The target is adenylate kinase from Enterobacterales. Its binding site is an exposed strand flanked by helices.

Target sequence: MLIFIAGVHGVGKGYLCSFAKDDFGVTHVSASELIKNNSNIKFDNSKLTATPDKNQSILLTALNALKSKVSNILLDGHFTLINKNGDIEVLKQEVFEEMGLDGVILVEESPDTIRERIMKRDGSDITYDLNKLMEAERENAKYVTNKINVPLIILESPTTNDLSIALKKLGMVKKHAQTTL

Starting binder, 68 residues: MKDLEIDNEDYSAKSVEDEDGKSAELGIVIKEKGIPSGIEIFYSIKIDKNKVSSVEDVEKEIEKFLEK

Computed backbone of the complex, before any changes:
């Protein structure tokens, strides 16, 4: 089972994904790290300029290899990007179509909480329009999940119990209870 | 039936426009109700246009899907 978990930077996905690893035994990976760690996979063409199509090919190759090794994957990523000009770019539905997603979880949080978390981590404020980015992320998540016909669950300021409800609703089964003896 | 909206106690649903306008299937987005606050659940389904001739037919298909 492949679940895509999305949300803008600062929403707190790391905490939630750690819980899912412990309680559901999912393999948690990020799309950006799959691309980065697999950049040398048989793509060395002189005309490549770090295009979205190249990153997509790397991602799909790495993701397909991972699917052959593990049963349940929580793929961490986004539906939008901030480009080099500071503009919001929405990822096209084609980026997601070949992944074979079984469902999507979008994590949202209040803008004030996100700004606070980013300030604590980075020591500087966000330079982009966070509210517009959050709206674009939500709208593209709705658009893409409709086009590829998969469930979408949106979690607002979620607890780990809310994530558990979402994962069960998508058909994921918890690990067996550990024997404490 | 291209501008369908349903809103009842259990769910809301809207038809989704096909960009090509030629699909034999009607796209429906369903929002489930009765979910704890802070959780929103959306399903996307396709319904054969030949199976449905009314809003009531679409409601029956949605209810069959949700009972699974």
């Amino acid at each position: 089972m492949l679940i895509f978990i999305a949300g803008v930077h600062g929403v707190g996905k790391g905490y939630l994904c750690s819980f899912a690893k412990d309680d559901f035994g999912v393999t948690h990976v990020s799309a950006s790290e799959l691309i980065k760690n697999n950049s040398n996979i048989k793509f060395d063409n002189s005309k490549l300029t770090a295009t979205p199509d190249k990153n997509q090919s790397i991602l799909l190759t790495a993701l397909n290899a991972l699917k052959s090794k593990v049963s349940n994957i929580l793929l961490d990523g986004h539906f939008t990007l901030i480009n080099k000009n500071g503009d919001i770019e929405v990822l096209k539905q084609e980026v997601f179509e070949e992944m074979g997603l079984d469902g999507v979880i979008l994590v949202e949080e209040s803008p004030d909480t996100i700004r606070e978390r980013i300030m604590k981590r980075d020591g500087s404020d966000i330079t982009y329009d966070l509210n517009k980015l959050m709206e674009a992320e939500r709208e593209n998540a709705k658009y893409v999940t409709n086009k590829i016909n998969v469930p979408l669950i949106i979690l607002e300021s979620p607890t780990t119990n809310d994530l558990s409800i979402a994962l069960k609703k998508l058909g994921m089964v918890k690990k067996h209870a550990q024997t404490t003896l | 039936m291209k501008d369908l909206e349903i809103d009842n106690e259990d769910y809301s649903a809207k038809s989704v426009e096909d960009e090509d306008g030629k699909s034999a299937e009607l796209g429906i987005v369903i929002k489930e109700k009765g979910i704890p606050s802070g959780i929103e659940i959306f399903y996307s389904i396709k319904i054969d246009k030949n199976k449905v001739s009314s809003v009531e037919d679409v409601e029956k298909e949605i209810e069959k899907f949700l009972e699974k």

The binder's fourth strand pairs with the target's strand, making backbone hydrogen bonds to target Leu152 and Ile154, while its side chains reach the neighbouring helices. All structures and outcomes here are predicted rather than measured, so real binding may differ. Each mutant changes the binder and is compared with the baseline, the best design so far.

## Mutant 1

Q: What happens on changing glutamate 19 to isoleucine and isoleucine 39 to tyrosine?

A: Predicted affinity is much lower, and the binder cannot be placed reliably. Glu19, in a loop, only grazes the target, whereas Ile39 rests against target Leu155, Asp162 and Ile165. Tyrosine may be too bulky there, though neither change is tested alone.

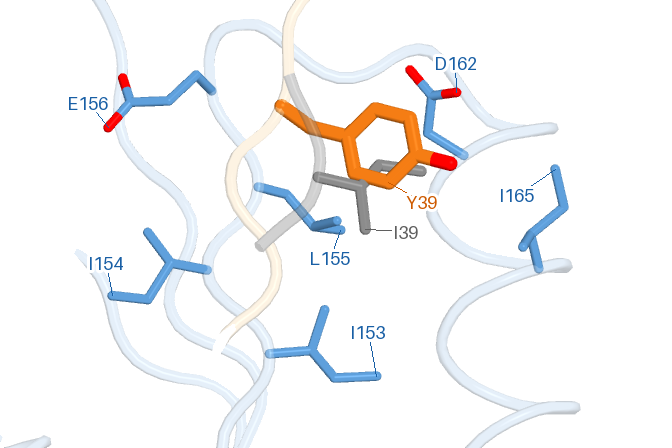
Isoleucine 39 (gray) to tyrosine (orange), with target residues including Leu155, Asp162 and Ile165 in blue. These views use one predicted model apiece and draw its polar contacts as dashes; the discussion ignores those that don't recur across predictions.

## Mutant 2

Q: What does serine 53 to lysine do in a binder loop?

A: It makes predicted binding much weaker. Neither residue has a consistent target contact, and binder Pro36 gains one with target Ile165. The contacts do not explain the result.

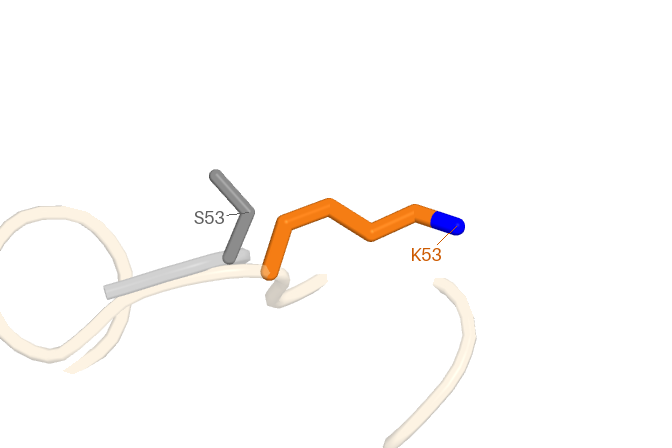
Serine 53 to lysine, with no target residue near enough to draw.

## Mutant 3

Q: How about isoleucine 41 to methionine with phenylalanine 42 to leucine?

A: Predicted affinity is far lower, with no dependable pose. In the baseline, Ile41 meets target Ile153 and Lys169, and Phe42 lies against target Lys142, Leu152 and Ile154. Both replacements remain hydrophobic, suggesting that shape matters at one or both positions.

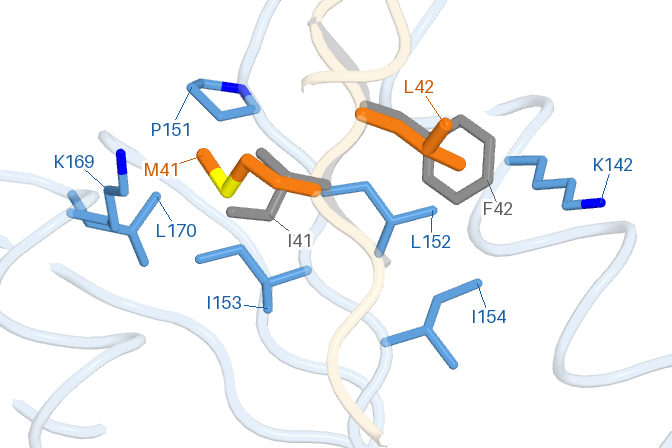
Isoleucine 41 to methionine and phenylalanine 42 to leucine, near target Lys142, Leu152, Ile153 and Lys169.

## Mutant 4

Q: What follows from glutamate 17 to asparagine and glutamate 40 to serine?

A: Predicted binding is weaker. Loop position 17 brushes target Lys147 either way. Ser40 keeps the backbone hydrogen bond to target Ile154 but loses the salt bridge to target Arg138, a plausible cost.

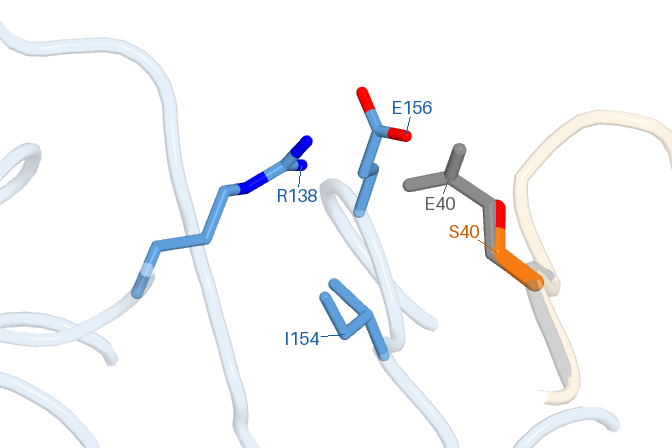
Glutamate 40 to serine, beside target Arg138, Ile154 and Glu156.

## Mutant 5

Q: How do valine 16 to isoleucine and lysine 46 to leucine fare?

A: The pair gives lower predicted affinity. Loop position 16 shifts from target Asn146 to Lys147. On the fourth strand, Lys46 rests against target Asn149, whereas Leu46 only skims that polar patch, which may suit a hydrophobic side chain poorly.

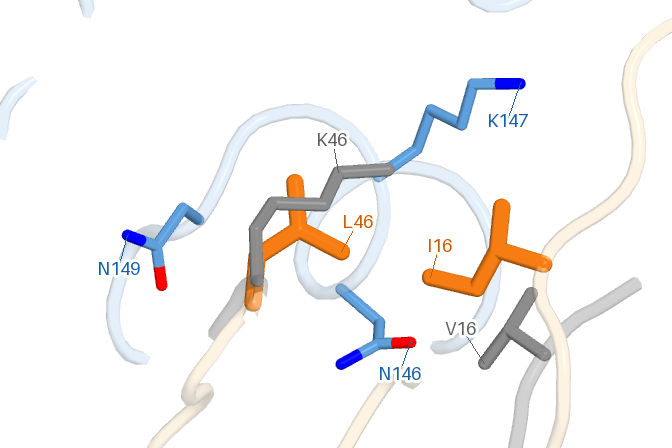
Valine 16 to isoleucine and lysine 46 to leucine near target Asn146, Lys147 and Asn149, with the old binder overlaid on the new pose.

## Mutant 6

Q: What is the effect of isoleucine 39 to valine?

A: Predicted binding is much weaker, and the binder's placement becomes uncertain. Valine is just one carbon smaller, so contact with target Leu155, Asp162 and Ile165 appears to need a close fit.

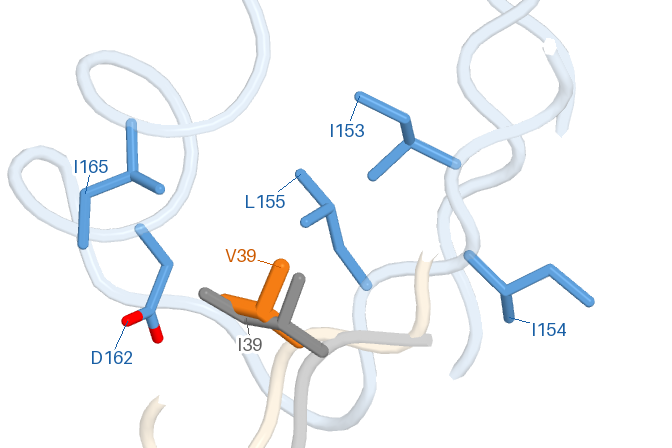
Isoleucine 39 to valine, facing target Leu155, Asp162 and Ile165.

## Mutant 7

Q: What about glutamate 40 to isoleucine plus phenylalanine 42 to serine?

A: Predicted affinity is much lower, and no convincing complex emerges. The changes remove both the charge that pairs with target Arg138 and the ring covering target Lys142, Leu152 and Ile154. Either loss could matter.

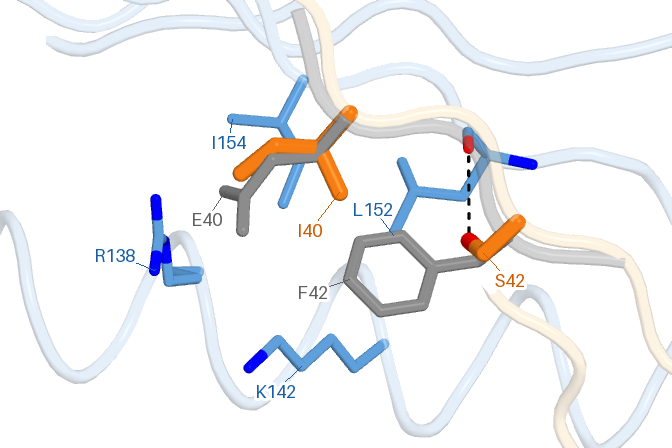
Glutamate 40 to isoleucine and phenylalanine 42 to serine, with target Arg138, Lys142, Leu152 and Ile154.

## Mutant 8

Q: What does glutamate 32 to asparagine do on the third strand?

A: It leaves predicted binding far weaker and the pose unreliable. Glu32 forms a salt bridge with target Lys169. Shorter, neutral asparagine cannot, which suggests that this charge pair helps anchor the binder.

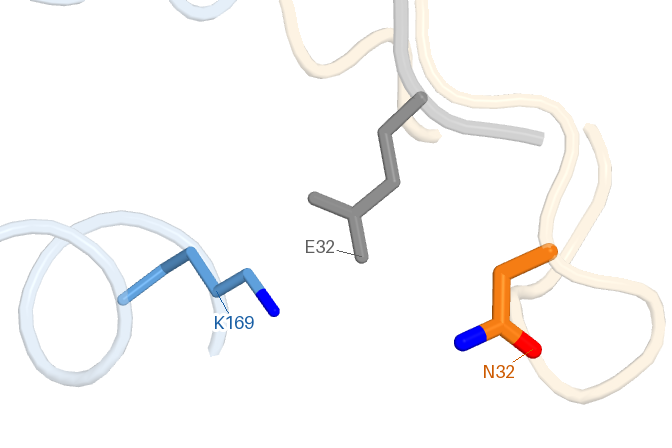
Glutamate 32 to asparagine near target Lys169, with the mutant overlaid on the earlier pose.

## Mutant 9

Q: How does the binder respond to glycine 38 to alanine and isoleucine 41 to alanine?

A: Its predicted affinity is much lower, with no trustworthy placement. Gly38 makes a backbone hydrogen bond to target Glu156, and an added methyl may strain this binder loop. Ala41 lacks most of the side chain that reaches target Ile153 and Lys169. The effects cannot be separated.

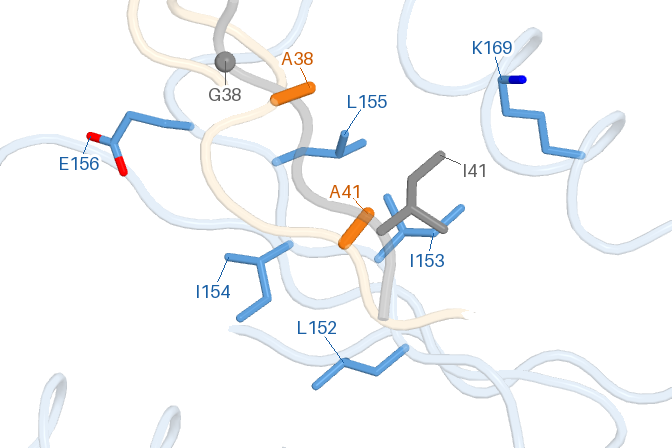
Glycine 38 to alanine and isoleucine 41 to alanine, near target Ile153, Glu156 and Lys169.

## Mutant 10

Q: What is the effect of valine 29 to leucine on the third strand?

A: Predicted affinity is higher, and this mutant becomes the baseline. Val29 touches target Asn146, while the longer leucine reaches target Lys142, whose hydrocarbon stem can suit a nonpolar partner. Binder Val16 also gains contact with target Tyr143, binder Asp18 forms a salt bridge with target Lys147, and the backbone of binder Ile28 hydrogen bonds to target Asn146. Leucine may seat this whole region better against the helix.

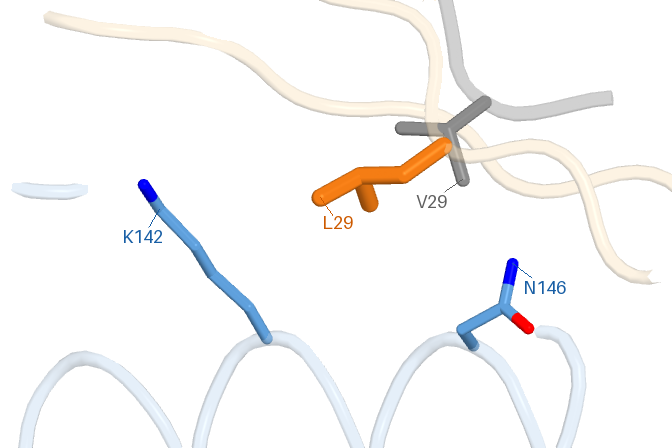
Valine 29 to leucine, beside target Lys142 and Asn146.

## Mutant 11

Q: With Leu29 in place, what do valine 16 to glutamate and tyrosine 43 to arginine do?

A: They make predicted binding weaker. Glu16 loses target Tyr143 and only grazes target Asn146, perhaps because a charge fits poorly there. Arg43 still meets target Pro151, but the contacts recently gained by binder Ile28 and Leu29 disappear.

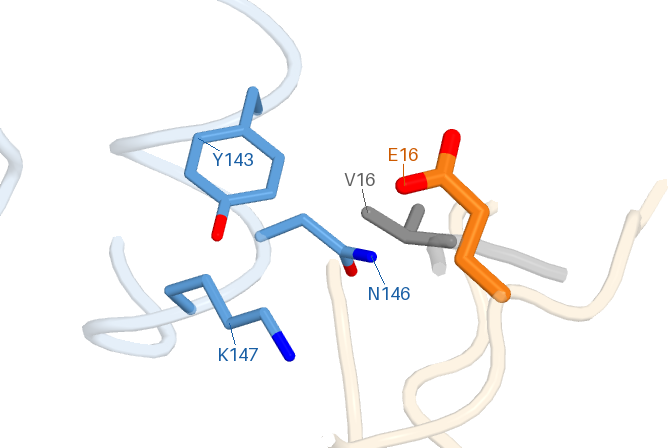
Valine 16 to glutamate, near target Tyr143, Asn146 and Lys147.

## Mutant 12

Q: How does tyrosine 43 to glutamate fare?

A: Predicted affinity is far lower. Glutamate hardly reaches target Pro151, and binder Ile28 and Leu29 again lose their contacts. Tyrosine and arginine both lie against the proline, suggesting that it favors a large side chain with a flat face.

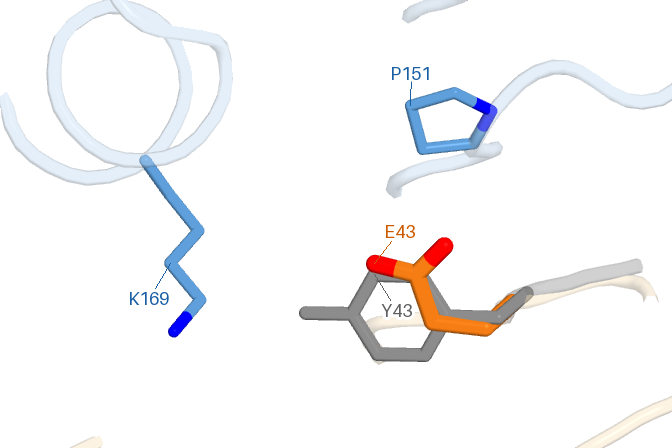
Tyrosine 43 to glutamate, with target Pro151 and Lys169.

## Mutant 13

Q: What follows from glutamate 40 to glutamine and serine 44 to glutamine?

A: Predicted binding is much weaker, and the pose is in doubt. Neutralizing Glu40 should ease repulsion from target Glu108 and Glu156, but sacrifices the salt bridge to target Arg138. Ser44 hydrogen bonds to target Asn146, where glutamine may be crowded. Either change could be responsible.

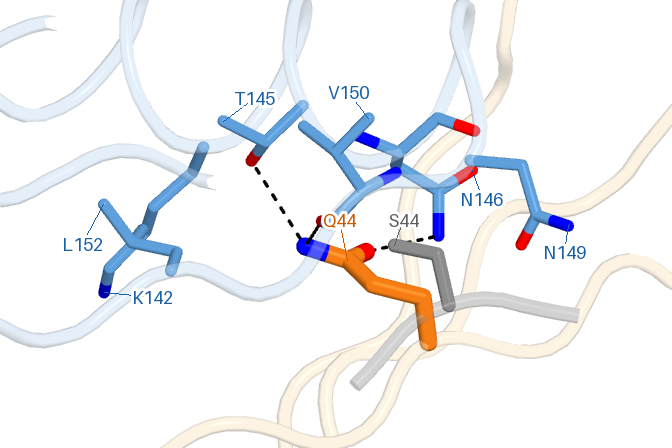
Serine 44 to glutamine, near target Thr145, Asn146 and Asn149.

## Mutant 14

Q: What about lysine 46 to asparagine with lysine 68 to glutamine?

A: Predicted binding is stronger, so both changes join the baseline. Lys46, by now resting against target Lys147, gives way to an amide that hydrogen bonds to target Asn149 and the backbone of target Asn146. Position 68 has no lasting target contact either way. The new bonds are a plausible explanation, though Asn46 is not tested alone.

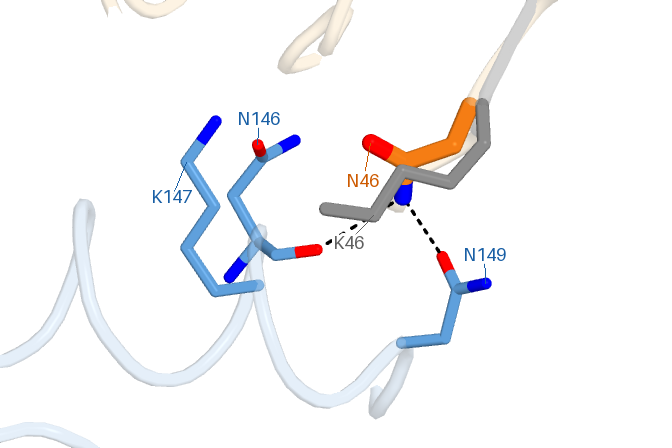
Lysine 46 to asparagine, beside target Asn146, Lys147 and Asn149.

## Mutant 15

Q: What happens with phenylalanine 42 to tyrosine and aspartate 57 to glutamate?

A: Predicted affinity is much lower. Tyr42 keeps phenylalanine's contacts, and helix position 57 has no consistent ones before or after. Elsewhere, binder Val16 moves from target Tyr143 and Asn146 to Lys147, and binder Asp18 loses its salt bridge, although new hydrogen bonds form. The hydroxyl might shift the binder, but the cause is unclear.

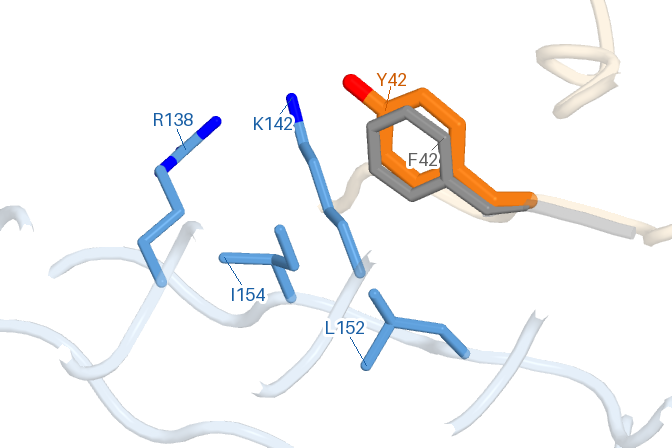
Phenylalanine 42 to tyrosine, with target Arg138, Lys142, Leu152 and Ile154.

## The resulting design

The best design is mutant 14, carrying valine 29 to leucine, lysine 46 to asparagine and lysine 68 to glutamine. Its predicted affinity is much higher than the starting binder's, and its interface is modelled with confidence.

Final sequence: MKDLEIDNEDYSAKSVEDEDGKSAELGILIKEKGIPSGIEIFYSINIDKNKVSSVEDVEKEIEKFLEQ

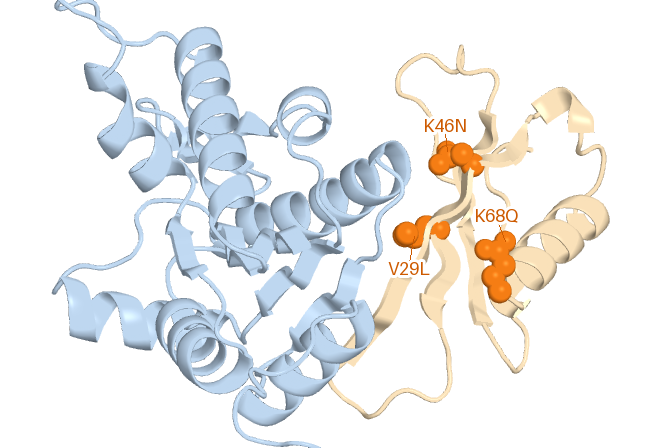
The final complex, with the target pale blue, the binder pale orange and the changed side chains as orange spheres.

## What this target wants

The predictions favor a binder that pairs with the target's exposed strand through the backbones of Gly38, Glu40 and Phe42. Closely fitting hydrophobic and aromatic side chains line this pairing: Ile39, Ile41, Phe42 and Tyr43. Acidic binder residues at 18, 32 and 40 meet target Lys147, Lys169 and Arg138, respectively. Along the helix bearing target Asn146, the favored binder has nonpolar Val16 and Leu29, with compact hydrogen bonding side chains at Ser44 and Asn46.

Single changes argue against shortening Ile39, replacing Glu32 with a shorter neutral residue, or placing glutamate at 43 or lysine at 53. Paired changes suggest, less directly, avoiding loss of the charge at 40 and reshaping of positions 16, 41 and 42, even with chemically similar residues.